The target is a DUF427 domain-containing protein from Caulobacterales: MTKPDPNHPITVAPATTRWRAVFGGHVIADSADALVLNEKAYPPVIYFPREDVEMVFLSRTDRRTHCPHKGDAAYYTIARDGRIAENAVWTYETPYDHVAPIAGRLAFYPDQVELHAVDDAAVNPHHRETDVDAIVQHTDAGDGRSQREHWPANVETPGLDGGGR

The starting binder is a nanobody: QVQLVESGGGLVQAGGSLRLSCAASGSISRIYAMGWYRQAPGKERELVAAILAGGGLRYYADSVKGRFTISRDNAKNTVYLQMNSLKPEDTAVYYCAAADPPFDAHYWGQGTQVTVSS

The two are predicted to dock like this:
Amino acid sequence: MTKPDPNHPITVAPATTRWRAVFGGHVIADSADALVLNEKAYPPVIYFPREDVEMVFLSRTDRRTHCPHKGDAAYYTIARDGRIAENAVWTYETPYDHVAPIAGRLAFYPDQVELHAVDDAAVNPHHRETDVDAIVQHTDAGDGRSQREHWPANVETPGLDGGGR
Amino acid sequence: QVQLVESGGGLVQAGGSLRLSCAASGSISRIYAMGWYRQAPGKERELVAAILAGGGLRYYADSVKGRFTISRDNAKNTVYLQMNSLKPEDTAVYYCAAADPPFDAHYWGQGTQVTVSS
Repeated sequence: MTKPDPNHPITVAPATTRWRAVFGGHVIADSADALVLNEKAYPPVIYFPREDVEMVFLSRTDRRTHCPHKGDAAYYTIARDGRIAENAVWTYETPYDHVAPIAGRLAFYPDQVELHAVDDAAVNPHHRETDVDAIVQHTDAGDGRSQREHWPANVETPGLDGGGR
Repeated sequence: QVQLVESGGGLVQAGGSLRLSCAASGSISRIYAMGWYRQAPGKERELVAAILAGGGLRYYADSVKGRFTISRDNAKNTVYLQMNSLKPEDTAVYYCAAADPPFDAHYWGQGTQVTVSS
């Protein structure tokens, strides 16, 4: 059992937004209970609970990898509607104790699976082509707080709270 | 293996701009994200900005939000860092990096010096 390494910090925390994973135009995962893993200087990784993933389209493979800080990863291939993404999903079924909350959860390689943060507080998702405009109109009706701590792929608000994300 | 080739560093006056480029070659299916890190003398290397391999999602350090923009050209497997409103505290060696967290693998470029004079 590997102890935490102070020179390789890892934190695991609940996501502050809903997350979706989309494969070939299909929602393959959708969760309000995802975990965000931050590891050293790596970008964050989103870990979905299995119950929020369309497991019927996933097949376990023989690929295995080892992370010295998290444990052994197992892999799944996604197959749906004639599209195949080999080994595009990984999981740590028996991770080390300091990352135990990610046990059995699934993470996706984003080159073949689109990852979207969805703000549950957004009032009107029907404003598609002007998502920035929709957010501004929404905040005009409310207190106007920016969503700069979200990771929306298409939202840029340069005048809102100093140009957040 | 992933190989990273970066360019665009140099000397610039405070308030100026630079654009860094990083071209990746090799197996793209092993890459979760690409990004830029920097290391000033006597300081630890820190994440500046990152973009997921499929594009779309971006991450910025608080110290650069609103001034730096990361972008990706998927056709060229190239990631850019547009650095605007540069400050002397942005002076550092900037490294391109690619990460594949299941392997605990990351790949680094050689680094490029950015110097912001006051």

The site includes a target loop, A41 to P44, and a patch around W90, Y109, P110 and D111. Numbering runs sequentially along each chain. All structures and binding changes here are computational predictions, not observations. Each design builds on the parent sequence, the best so far, which only an improvement replaces.

Is predicted binding stronger or weaker with A33I and L57S together? Much weaker. Binder A33 in CDR1 originally rests on target P43, and L57 in CDR2 on target W151. The variant cannot be placed reliably, so contacts cannot explain the loss, and neither mutation can be blamed alone.

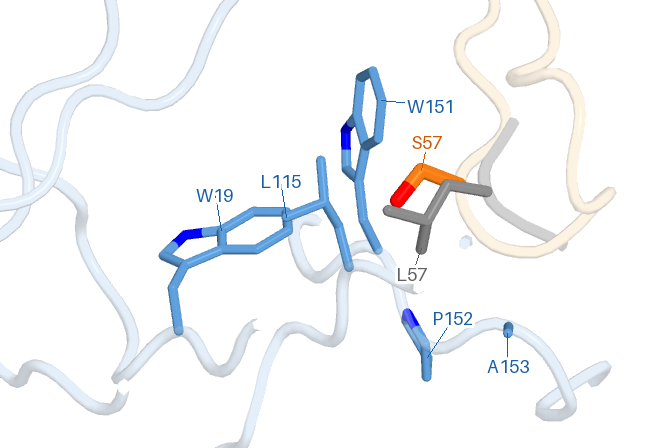
L57S is overlaid on the earlier pose, old side chain gray and new orange, with target W19, L115 and W151 in blue. Only one of the repeated predictions is pictured each time, with dashes for its possible hydrogen bonds; the description keeps to bonds found in a majority of the models.

How would you describe the predicted impact of R58T on binding? Negligible, most likely. This CDR2 arginine has no consistent partner, whereas threonine hydrogen-bonds to the backbone of target E149. That bonding may merely replace bonding to water.

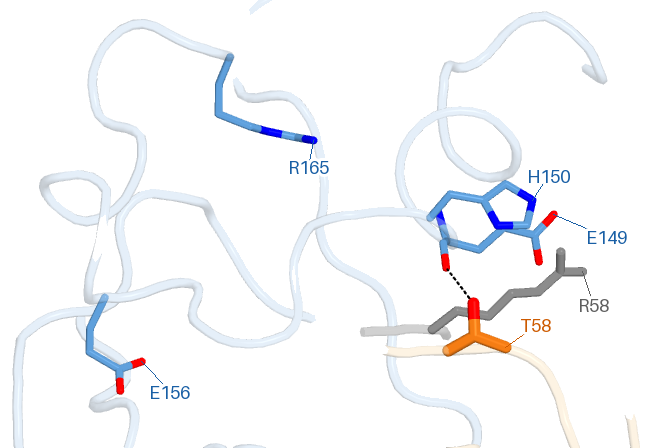
R58T is shown with target E149 and H150.

Should L57F go into an affinity-maturation round? No; it is predicted to undermine binding. Leucine's contact with target W151 gives way to phenylalanine's with W19, and the binder moves, bringing its R30 against target D111. The rigid ring may fit less comfortably.

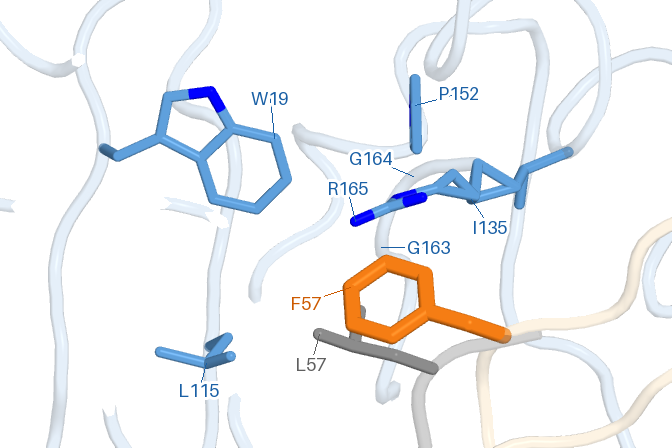
L57F is shown with target W19 and L115.

Does L57M hurt binding? No, predicted binding is essentially unchanged. The side chain again leaves target W151, this time for W19 and L115. Flexible methionine may adapt to a shifted pose more readily than phenylalanine.

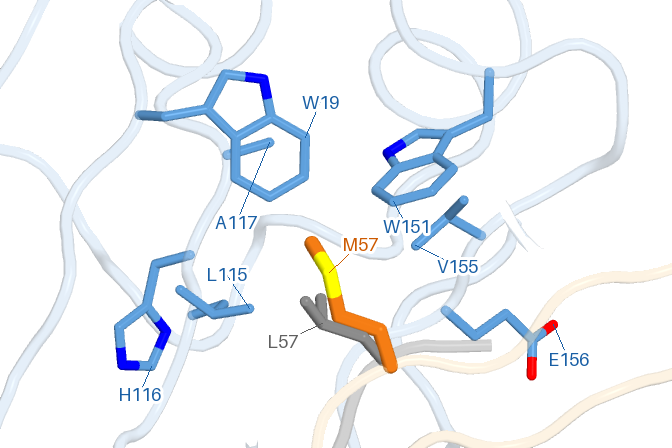
L57M appears with target W19, L115 and W151.

In the model, does F103S tighten or loosen the complex? It tightens it greatly and enters the parent sequence. This CDR3 phenylalanine lies against target R63 and T65, while serine touches only T65. The binder resettles, and its Y32 reaches target Y109. Removing the ring plausibly lets the loop seat better.

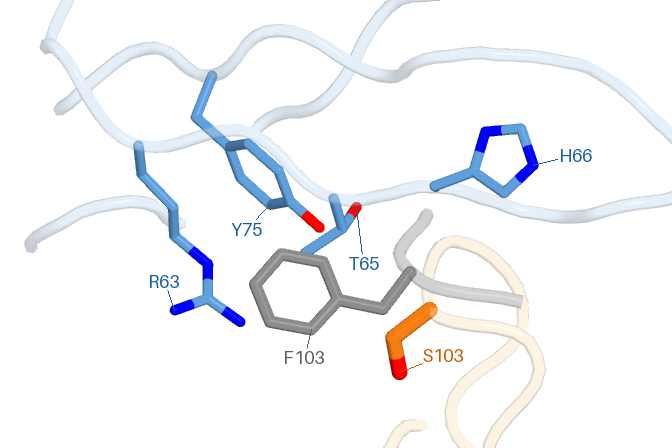
F103S appears with target R63 and T65.

Which word fits the A53Y variant's predicted binding, stronger or weaker? Weaker. Both side chains meet target D111 from CDR2, but with tyrosine the pose changes and binder H106 loses its hydrogen bond to target Y42. The added bulk may push the binder out of alignment.

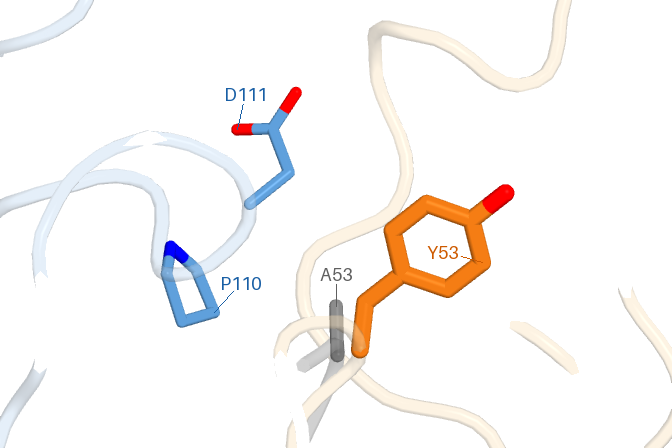
A53Y is drawn with target P110 and D111.

What impact are G54V and Y59M together expected to have on binding? A strongly negative one. In CDR2, G54 grazes target P110 and D111, whereas valine finds no lasting contact. Binder position 59 moves from target W151 to P43 and P44, and binder A53 leaves target D111. Losing either glycine's flexibility or tyrosine's ring could be responsible.

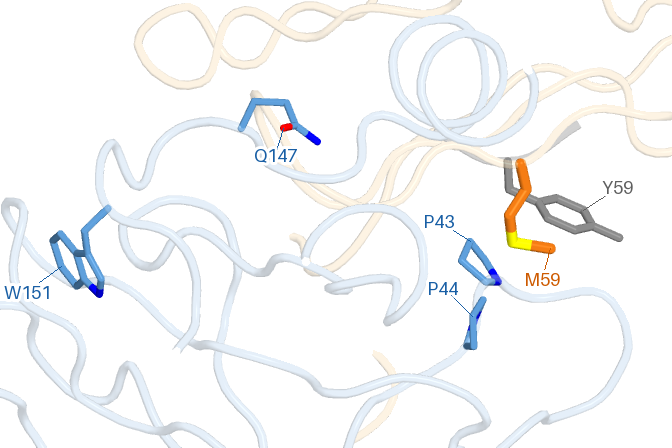
Y59M is drawn with target P43, P44 and W151.

Is P102E worth carrying forward? No; it sharply undermines modelled binding. This CDR3 proline nestles among target Y75, W90 and Y109, its backbone hydrogen-bonded to target T65. Glutamate keeps W90, forms a salt bridge with target K70 and hydrogen-bonds to target Y92, but also approaches the target's negatively charged E39. Binder S103 loses target T65 as well. Repulsion and disturbed packing probably outweigh the new bonds.

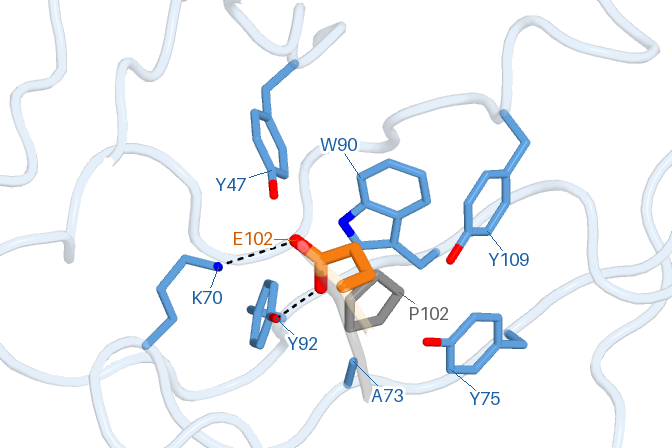
P102E is shown with target K70, W90 and Y92.

Does P102I hurt binding? Yes, the predicted damage is large. Isoleucine still touches target W90 and Y109 but loses Y75 and the backbone bond to T65, while binder S103 and D104 part from target T65 and C67, respectively. Since a hydrophobic replacement also fails, proline's hold on the loop's shape likely matters.

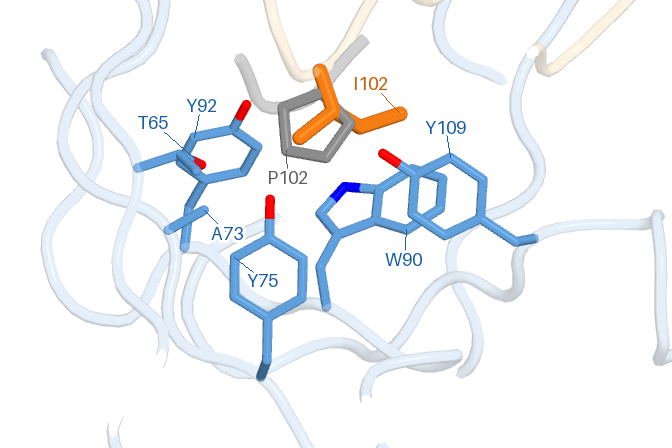
P102I appears with target T65, Y75, W90 and Y109.

Do G55N and Y59R together tighten or loosen the modelled complex? They loosen it. In CDR2, asparagine brushes target P110 where glycine has no regular partner, and arginine keeps tyrosine's contact with target W151. The binder shifts and its P102 loses target Y109, which may explain the decline, though the mutations' effects cannot be separated.

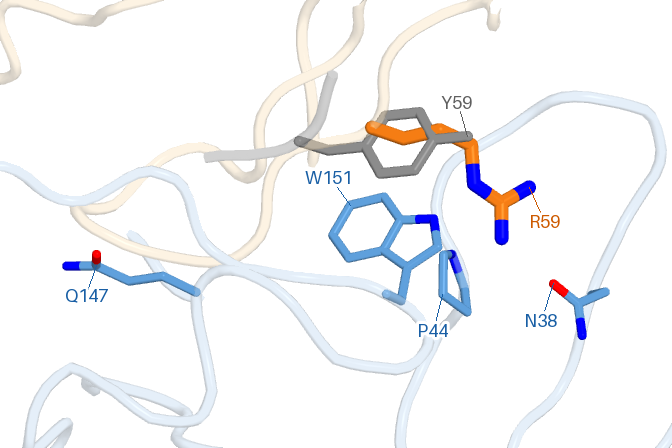
Y59R appears with target P44 and W151.

Is computed binding stronger or weaker with A99Y? Stronger, so it joins F103S in the parent sequence. Alanine at this CDR3 position makes no persistent contact in the F103S design. Tyrosine reaches target Y42 and P43 and hydrogen-bonds to E39, while binder P101 gains target W90. The ring seems to fill unused space beside the target loop.

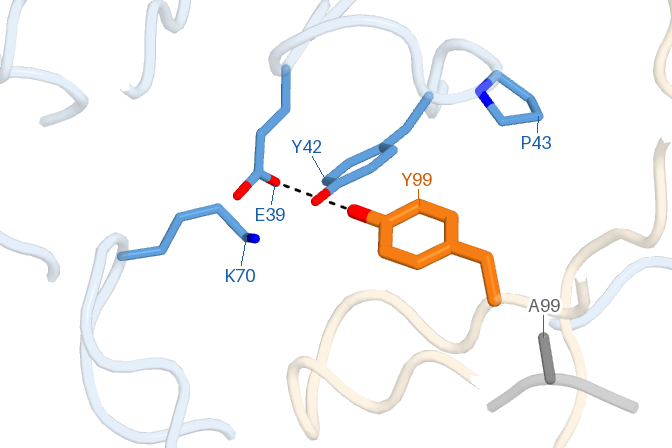
A99Y is shown with target E39, Y42 and P43.

How would you describe the combined impact of I31N and G55E? Strongly negative for predicted binding. I31 in CDR1 only skims target Y109, and asparagine loses even that. Binder position 55 stays unengaged either way. The pose moves and binder A53 gains target P110, but these contacts do not explain so large a drop.

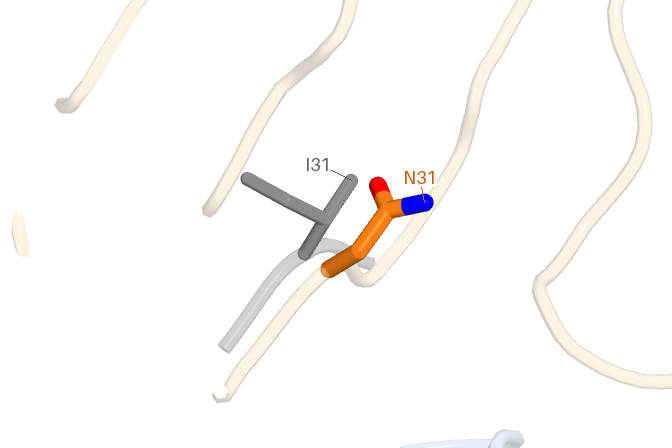
I31N is shown with no target residue near enough to draw.

Should S103I go into affinity maturation? It is optional; predicted binding seems unaffected, and the parent sequence keeps serine. Both residues touch target T65. Elsewhere, binder L52 gains target W151 as binder Y59 loses target P44. The earlier benefit at 103 therefore probably reflects removing phenylalanine more than adding a hydroxyl.

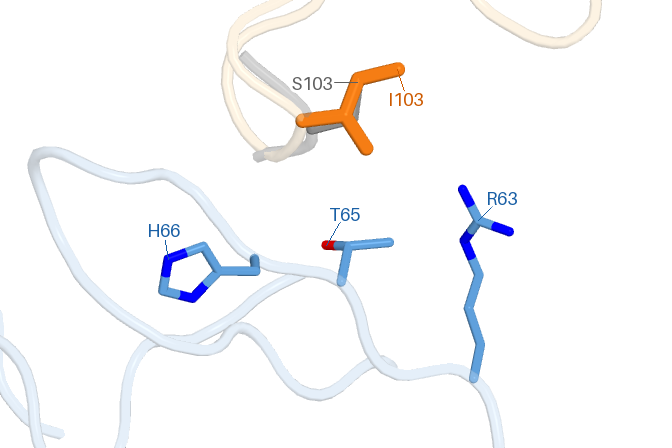
S103I is drawn with target R63, T65 and H66.

Does pairing A33F with Y99A hurt binding? No, it is predicted to help, and this design becomes the parent sequence. Binder position 99 gives up target E39, Y42 and P43, while position 33 extends from P43 alone to Y42 as well. Binder L52 gains target P43, binder P101 trades target V45 and W90 for Y42, and binder Y32 loses its hydrogen bond to the target's P44 backbone. Because Y99A simply undoes A99Y, the advance over F103S alone belongs to A33F, whose ring apparently does a similar job from CDR1.

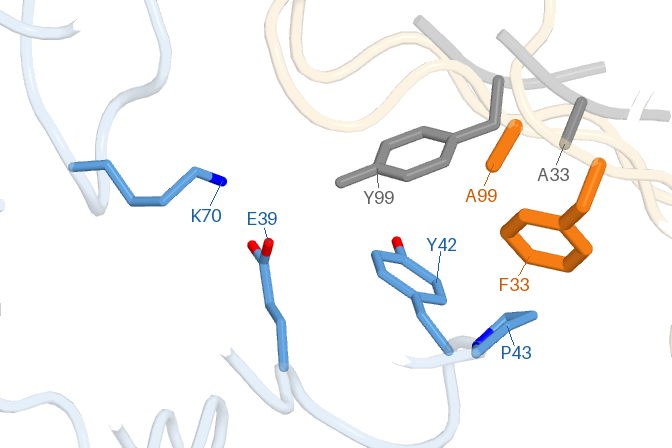
Y99A and A33F appear with target E39, Y42 and P43.

In the model, does R58W tighten or loosen the complex? It loosens it greatly. In this parent sequence, R58 hydrogen-bonds to target H150, whereas tryptophan finds no stable partner. Binder R30 also loses its salt bridge to target D111, and binder A50 and L57 leave target P43 and W19, respectively. Given the earlier tolerance of threonine, displacement by the bulky ring may matter more than losing arginine.

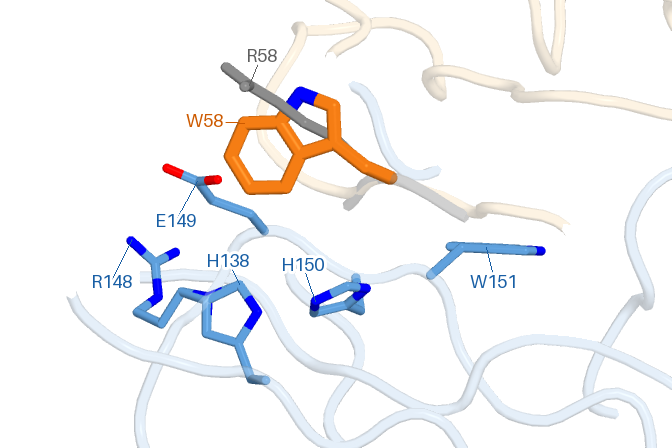
R58W is shown with target E149, H150 and W151, the old binder overlaid on the new pose.

The best design overall carries A33F and F103S and is predicted to bind far better than the start: QVQLVESGGGLVQAGGSLRLSCAASGSISRIYFMGWYRQAPGKERELVAAILAGGGLRYYADSVKGRFTISRDNAKNTVYLQMNSLKPEDTAVYYCAAADPPSDAHYWGQGTQVTVSS

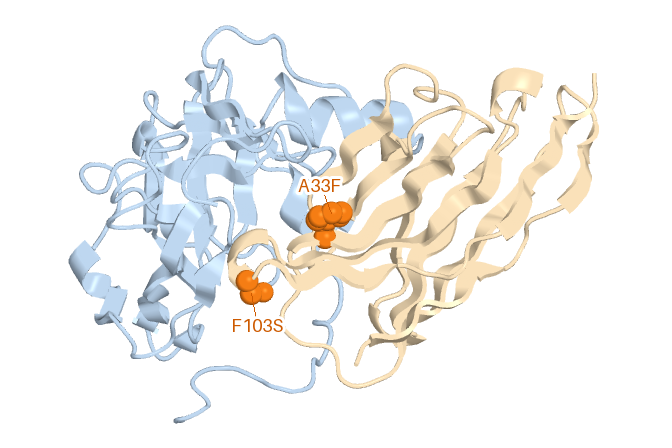
The whole final complex has the target in pale blue, the binder in pale orange and the A33F and F103S side chains as orange spheres.

The predictions favor a binder that covers target Y42 and P43 with an aromatic ring, better supplied by F33 than by Y99, with binder Y37, A50, L52 and Y59 lining the same loop. In CDR3, they favor proline at 102 against target W90 and serine or isoleucine at 103 beside target T65. Binder Y32, D100 and R30 also carry the modelled interface, meeting target W90, Y109 and D111, respectively, though no mutation tests them. In CDR2, alanine suits 53, and leucine or methionine suits 57.

The predictions argue against replacing P102 and against aromatic bulk at binder positions 53, 57, 58 and 103. Changes to binder I31, G54, G55 and Y59 also warrant caution, although they are tested only in pairs.